Client: The target is a bacterial acylphosphatase: MEQLHCWIRGRVQGVWFRASTRNEGAQLGLTGWARNLADGRVEVVAQGERERLEAFLAWLHQGPPGARVDGVESHWEPVGEELAEFGVRT

The starting nanobody, numbered sequentially along its chain, is: QVQLVESGGGLVQAGGSLRLSCAASGFSISGYSPAWFRRAPGKEREFVAAINAYDGSTFYTDSVKGRFTISRDHAKNTVSLQMNSLRPEDTAVYYCATEDVITKYEYWGQGTRVTVSA

The predicted pose of the binder on its target:
């Protein structure tokens, strides 16, 4: 189990990015969360198998149909607290 | 209290059409970004269509482009999804959802079932 921490910039708020990220993460068998930041970015944490996390990261560069992703900053981190689900935070 | 109630689901033959409706109460949809998601058997919910609250543009997942149309009626406080040229793969529970443009809080309906027979 590994942890991926991402910050997504672009037109990524108001386009259902967090909900779509939750759905994609859950479909890949990942746990985590997504939230909007005050500066317009979306912050994402995901936990799971490395191969699944790499697929998830690739999806983040595209996002849902209404989004324009201008960049994804990503860091691989030690797993802190194990998360039970993939959620949306405000 | 905020409430979303979907209607219009049912059984339809492939190639047919359905119109889903979502009645919003407890708030005006003018301040929210509406969307439709769906959950097929054995899958997680997936994005279908939405209206951008700021500029009114619509966007769709690729598999429904040209067949589905999302719209809203501010006077009736409703959101609709016109579904044409339906395929068996469109079989799912369809959920109406909204996002408050200021607070970013998400509201979800309970869903309406659409079954498309071959």
């Amino acid at each position: 189990m590994e942890q991926l921490h991402c910050w997504i910039r672009g037109r990524v708020q108001g386009v259902w990015f967090r909900a779509s990220t939750r759905n994609e993460g859950a479909q890949l068998g990942l746990t985590g969360w997504a939230r909007n930041l005050a500066d317009g970015r979306v912050e994402v944490v995901a936990q799971g198998e490395r191969e699944r996390l790499e697929a998830f990261l690739a999806w983040l560069h595209q996002g849902p149909p209404g989004a324009r992703v201008d960049g994804v900053e990503s860091h691989w981190e030690p797993v802190g607290e194990e998360l039970a689900e993939f959620g949306v935070r405000t | 209290q905020v409430q979303l109630v979907e209607s219009g689901g049912g059984l339809v033959q492939a190639g047919g059409s359905l119109r889903l409706s979502c009645a919003a109460s407890g708030f005006s949809i003018s301040g929210y970004s509406p969307a439709w998601f769906r959950r097929a058997p054995g899958k997680e919910r997936e994005f279908v269509a939405a209206i951008n609250a700021y500029d009114g543009s619509t966007f769709y997942t690729d598999s429904v482009k040209g067949r589905f149309t999302i719209s809203r009626d501010h006077a009736k406080n409703t959101v609709s999804l016109q579904m044409n040229s339906l395929r068996p793969e469109d079989t799912a529970v369809y959920y109406c959802a909204t996002e408050d443009v200021i607070t970013k809080y998400e509201y979800w309906g309970q869903g309406t079932r659409v079954t498309v027979s071959a």

Consultant: All structures and binding effects here are predicted rather than measured.

Client: Is the design with methionine in place of the binder's Phe59 worse at binding?

Consultant: No, it is predicted to be about equivalent. In CDR2, phenylalanine lies against target Val15, Pro65 and Gly66, while methionine keeps only Gly66. Binder Glu106 also switches its salt bridge from target Arg22 to Arg18. The start remains the parent, the design that changes build on.

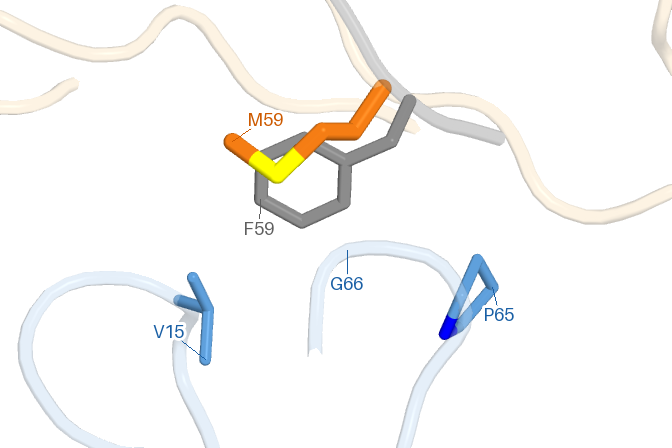
Methionine (orange) in place of Phe59 (gray), with target Val15, Pro65 and Gly66 (blue). In every panel, a dashed line is a polar contact in that particular model; the text follows the consensus of the predictions, so the two can differ.

Client: What happens to affinity with proline in place of Ala50?

Consultant: Predicted affinity falls. This CDR2 alanine grazes target Trp16. Proline may distort the backbone, but there is no reliable pose to inspect.

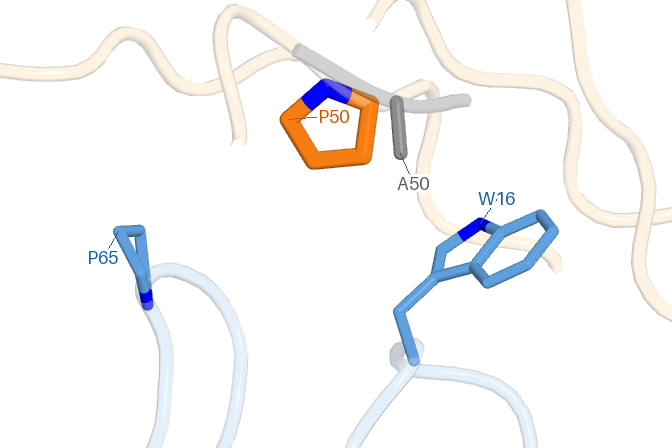
Proline in place of Ala50, with target Trp16 and Pro65.

Client: Tell me whether leucine in place of Pro34 affects binding.

Consultant: It seems to: modelled binding improves. Either residue only brushes target Trp16, but its CDR1 neighbour Ser33 now rests against that ring. Removing proline may let the loop settle. This design becomes the parent.

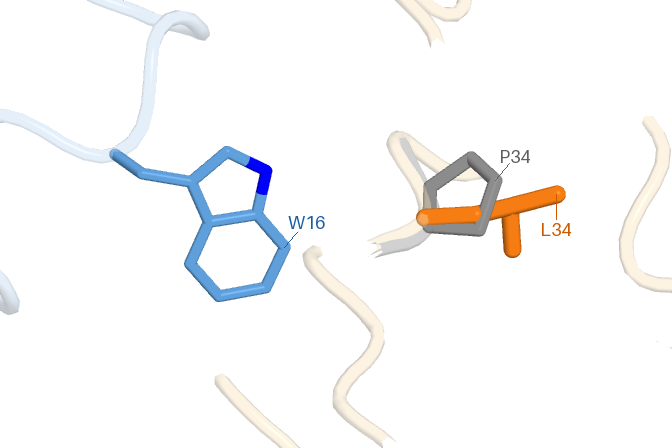
Leucine in place of Pro34, with target Trp16.

Client: Would threonine in place of Glu99 be preferred over the parent?

Consultant: No, the parent is predicted to bind far better. Its CDR3 glutamate lies against target Trp16 and forms a salt bridge with Arg18. Threonine, shorter and uncharged, yields no dependable pose.

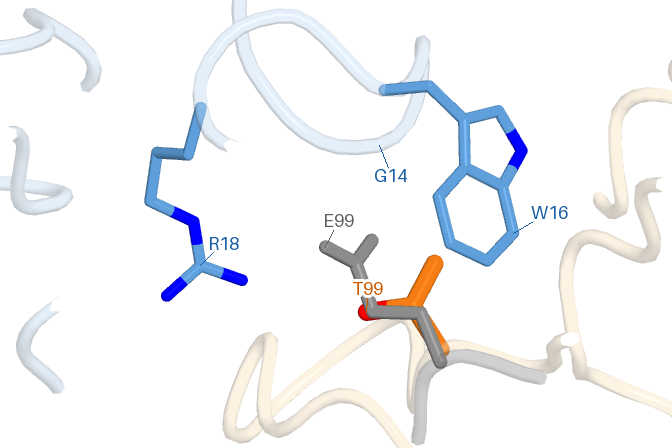
Threonine in place of Glu99, with target Gly14, Trp16 and Arg18.

Client: Suppose someone put tryptophan in place of Ala50. Would that be an upgrade?

Consultant: No, a large predicted downgrade, with no trustworthy pose. Since proline also loses, this spot beside target Trp16 may need a small residue with an ordinary backbone.

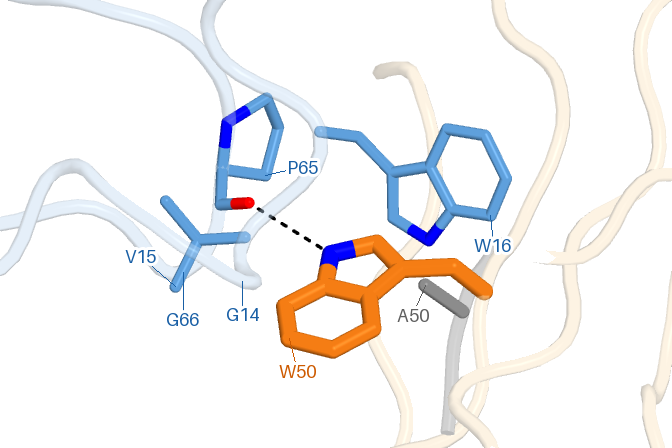
Tryptophan in place of Ala50, with target Gly14, Val15, Trp16, Pro65 and Gly66.

Client: Is the design with tryptophan in place of Asn52 worse at binding?

Consultant: Yes, it is computed to be far worse. This CDR2 asparagine just reaches target Gly14. A bulky ring may not fit there, though the variant's placement is uncertain.

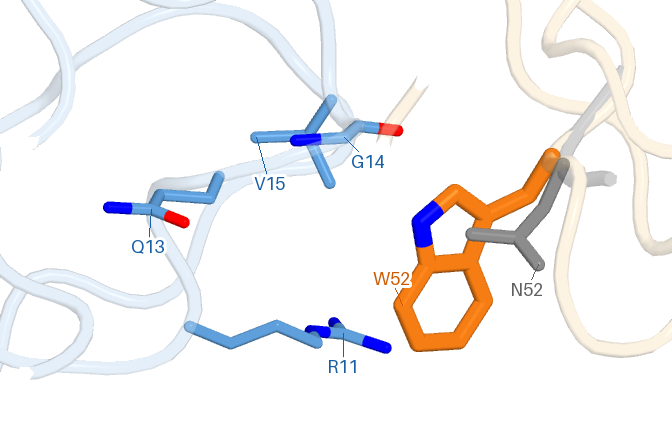
Tryptophan in place of Asn52, overlaid on the parent's pose, with target Arg11, Gln13, Gly14 and Val15.

Client: What happens to affinity with glycine in place of Ser33?

Consultant: It is expected to fall. Serine rests against target Trp16, and glycine, lacking a side chain, hardly meets it. Binder Phe59 gains contact with target Val15, apparently without compensating.

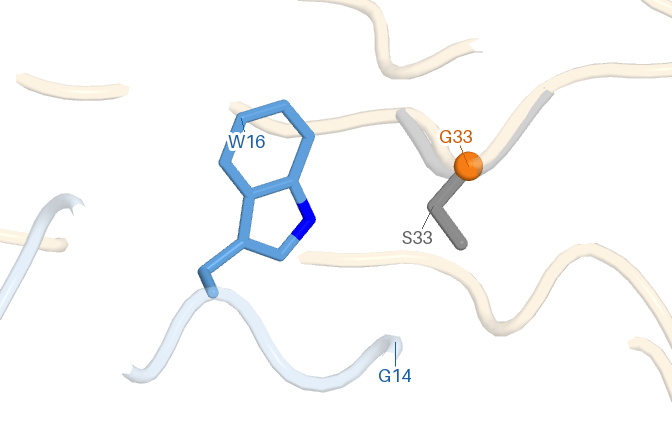
Glycine in place of Ser33, with target Gly14 and Trp16.

Client: Tell me whether phenylalanine in place of Ser33 affects binding.

Consultant: It seems to: predicted binding weakens sharply. No convincing pose emerges, so simply adding hydrophobic bulk beside target Trp16 appears not to help.

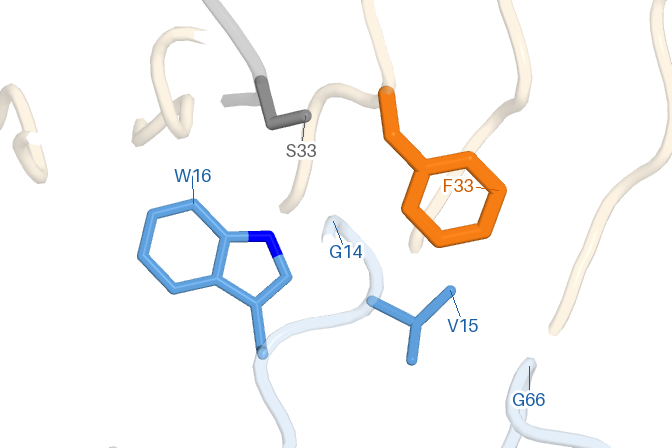
Phenylalanine in place of Ser33, with target Gly14, Val15, Trp16 and Gly66.

Client: Would leucine in place of Glu106 be preferred over the parent?

Consultant: Yes, it is predicted to bind far better. This CDR3 position trades contact with target Trp16 and a salt bridge to Arg22 for packing against Val88, while binder Ser33 loosens from Trp16. Covering nonpolar surface may be worth more here than pairing charges. The new parent carries Leu34 and Leu106.

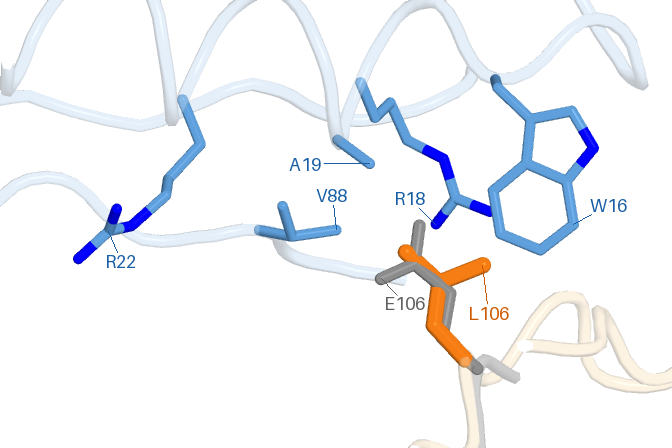
Leucine in place of Glu106, with target Trp16, Arg18, Ala19, Arg22 and Val88.

Client: Suppose someone put phenylalanine in place of Ala35. Is that an upgrade?

Consultant: No, a steep computed downgrade. This CDR1 alanine sits directly against target Trp16, probably leaving no room for a ring. The variant cannot be placed reliably.

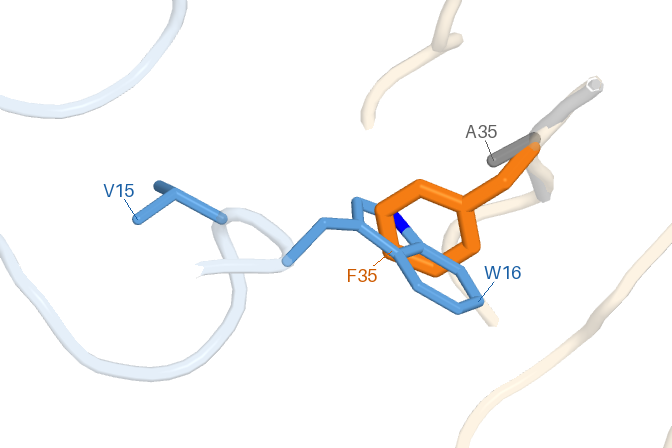
Phenylalanine in place of Ala35, overlaid on the parent's pose, with target Val15 and Trp16.

Client: Is the design with arginine in place of Tyr105 worse at binding?

Consultant: No, the prediction is about level. This CDR3 tyrosine leans on target Thr90, which arginine only skims. Binder Ser33 and Leu106 gain packing against target Trp16, perhaps offsetting that loss. The parent keeps tyrosine.

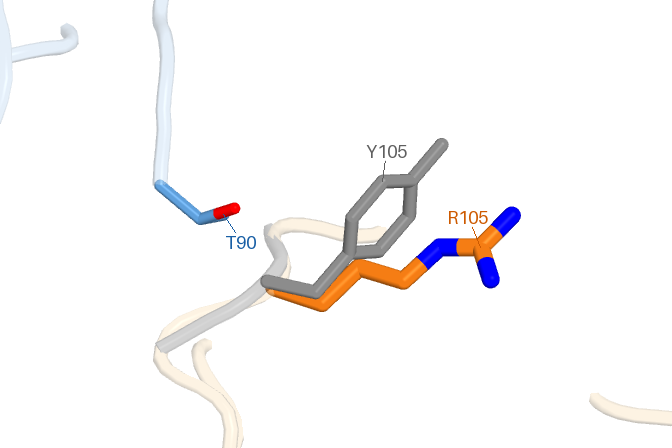
Arginine in place of Tyr105, with target Thr90.

Client: What happens to affinity with glycine in place of Leu106?

Consultant: Modelled affinity drops steeply, and the pose becomes uncertain. Glycine has no side chain to offer target Val88, which suggests that leucine contributes more than the removal of a charge.

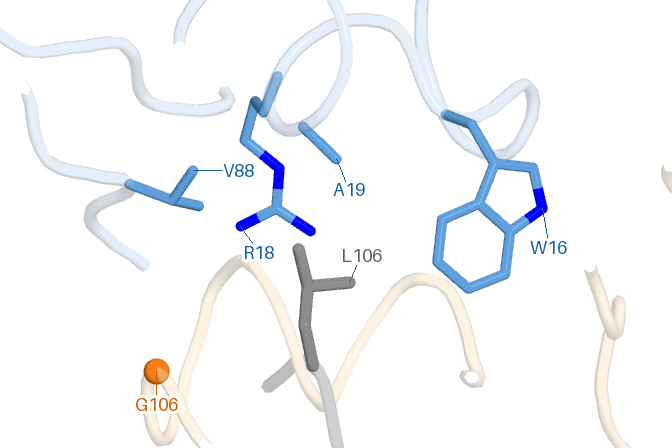
Glycine in place of Leu106, overlaid on the parent's pose, with target Trp16, Arg18, Ala19 and Val88.

Client: Tell me whether leucine in place of Thr103 affects binding.

Consultant: It seems to: predicted binding weakens greatly. This CDR3 threonine scarcely meets target Thr90, and the variant has no dependable pose. The contacts don't explain so large a loss.

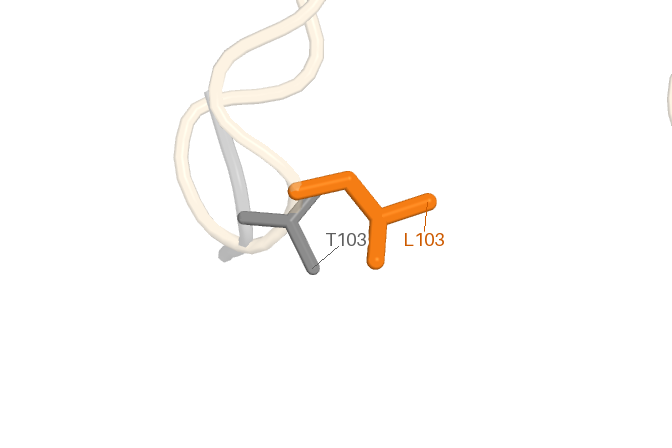
Leucine in place of Thr103, overlaid on the parent's pose, with no target residue close enough to draw.

Client: Would histidine in place of Ser33 be preferred over the parent?

Consultant: Yes, its computed binding is far better. In this parent, serine only grazes target Gly14 and Trp16, whereas histidine nestles against both. Its compact, polar ring may fill space that glycine leaves empty and phenylalanine fits poorly, although those designs lack Leu106. His33 joins the parent.

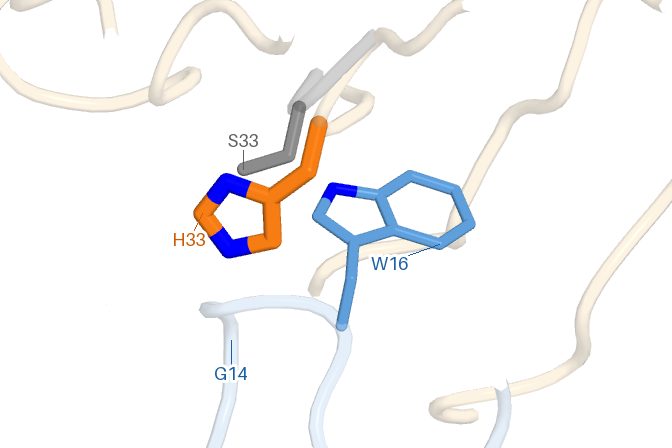
Histidine in place of Ser33, with target Gly14 and Trp16.

Client: Suppose someone put serine in place of Glu99. Would that be an upgrade?

Consultant: No, a large predicted downgrade, without a reliable pose. Like threonine, serine cannot form the salt bridge to target Arg18, so glutamate's charge, reach or both probably matter.

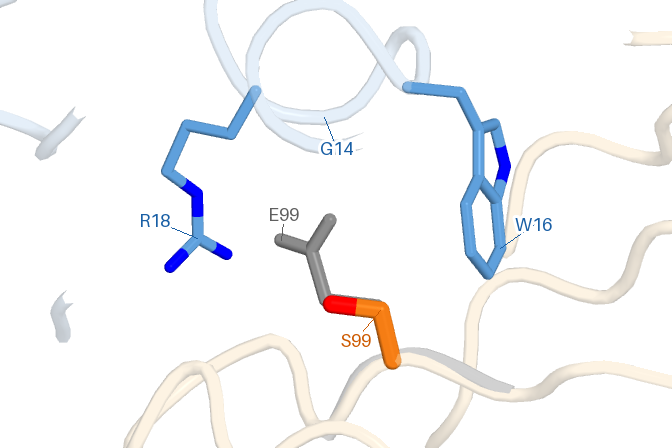
Serine in place of Glu99, overlaid on the parent's pose, with target Gly14, Trp16 and Arg18.

Client: Is the design with arginine in place of Ser30 worse at binding?

Consultant: No, it is expected to bind about equally. Neither residue makes lasting contact with the target from this CDR1 position, and serine stays.

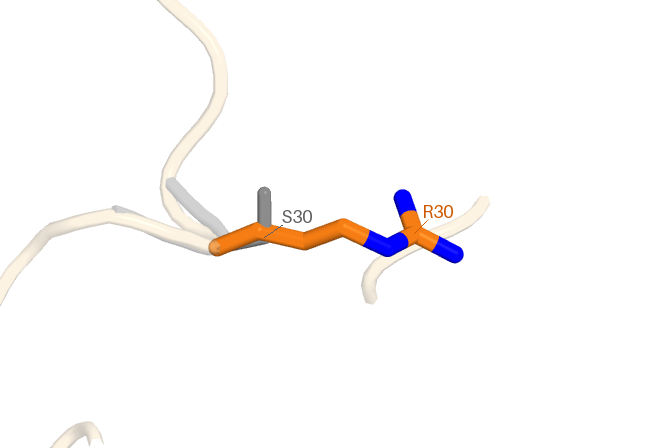
Arginine in place of Ser30, with no target residue close enough to draw.

Client: What happens to affinity with histidine in place of Phe59?

Consultant: Predicted affinity holds steady. Phenylalanine here contacts target Gly66, and histidine adds Pro65. Together with the methionine design, this suggests a tolerant position. The parent is unchanged.

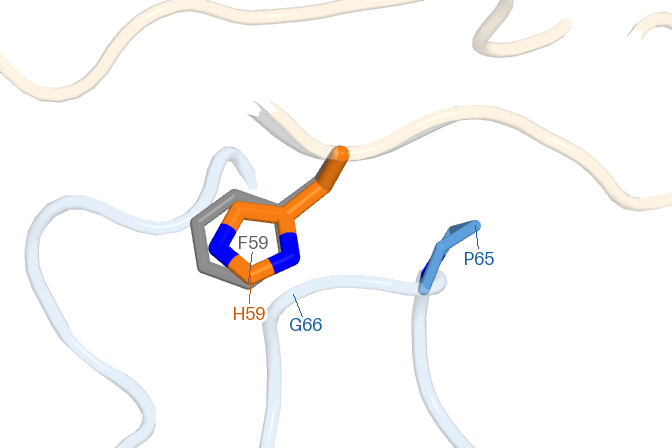
Histidine in place of Phe59, with target Pro65 and Gly66.

Client: Tell me whether glutamate in place of Ala35 affects binding.

Consultant: It seems to: modelled binding is far weaker, with no convincing pose. Like phenylalanine, glutamate probably crowds target Trp16, and it may also bury a charge.

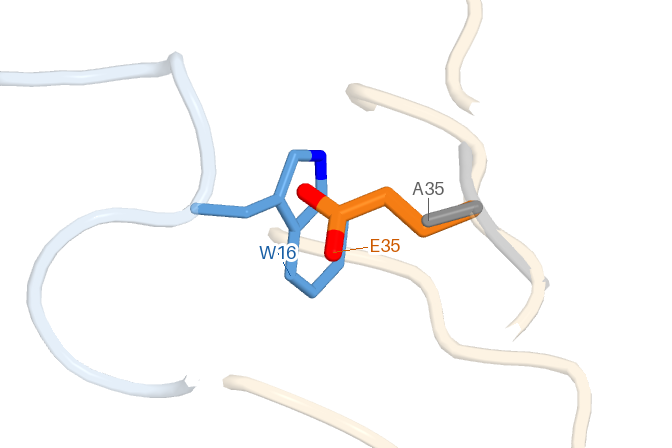
Glutamate in place of Ala35, overlaid on the parent's pose, with target Trp16.

Client: Which design ranks highest overall?

Consultant: The one with His33, Leu34 and Leu106, predicted to bind far better than the start: QVQLVESGGGLVQAGGSLRLSCAASGFSISGYHLAWFRRAPGKEREFVAAINAYDGSTFYTDSVKGRFTISRDHAKNTVSLQMNSLRPEDTAVYYCATEDVITKYLYWGQGTRVTVSA

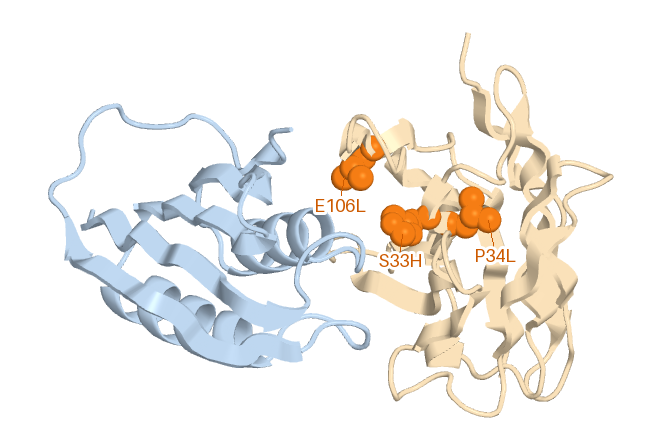
The final complex, with the target pale blue, the binder pale orange and side chains that differ from the start as orange spheres.

Client: What does this target want from a binder?

Consultant: The predictions favor a close fit around target Trp16, which meets binder His33, Ala35, Phe37, Phe47, Ala97, Glu99 and Leu106. In the framework, Glu44 pairs with target Arg22, and Glu44 and Arg45 make backbone hydrogen bonds to target Gln27 and Asn23 respectively, though no design tests their importance.

On the binder, the favored choices are histidine at 33 against target Gly14 and Trp16, glutamate at 99 to pair with target Arg18, nonpolar leucine at 106 against target Val88, and leucine over proline at 34. Small alanines suit 35 and 50, while 30, 59 and 105 tolerate the changes tried.

The predictions argue against enlarging 35, 50 or 52, putting glycine or phenylalanine at 33, using short neutral residues at 99, placing leucine at 103, or removing the side chain at 106.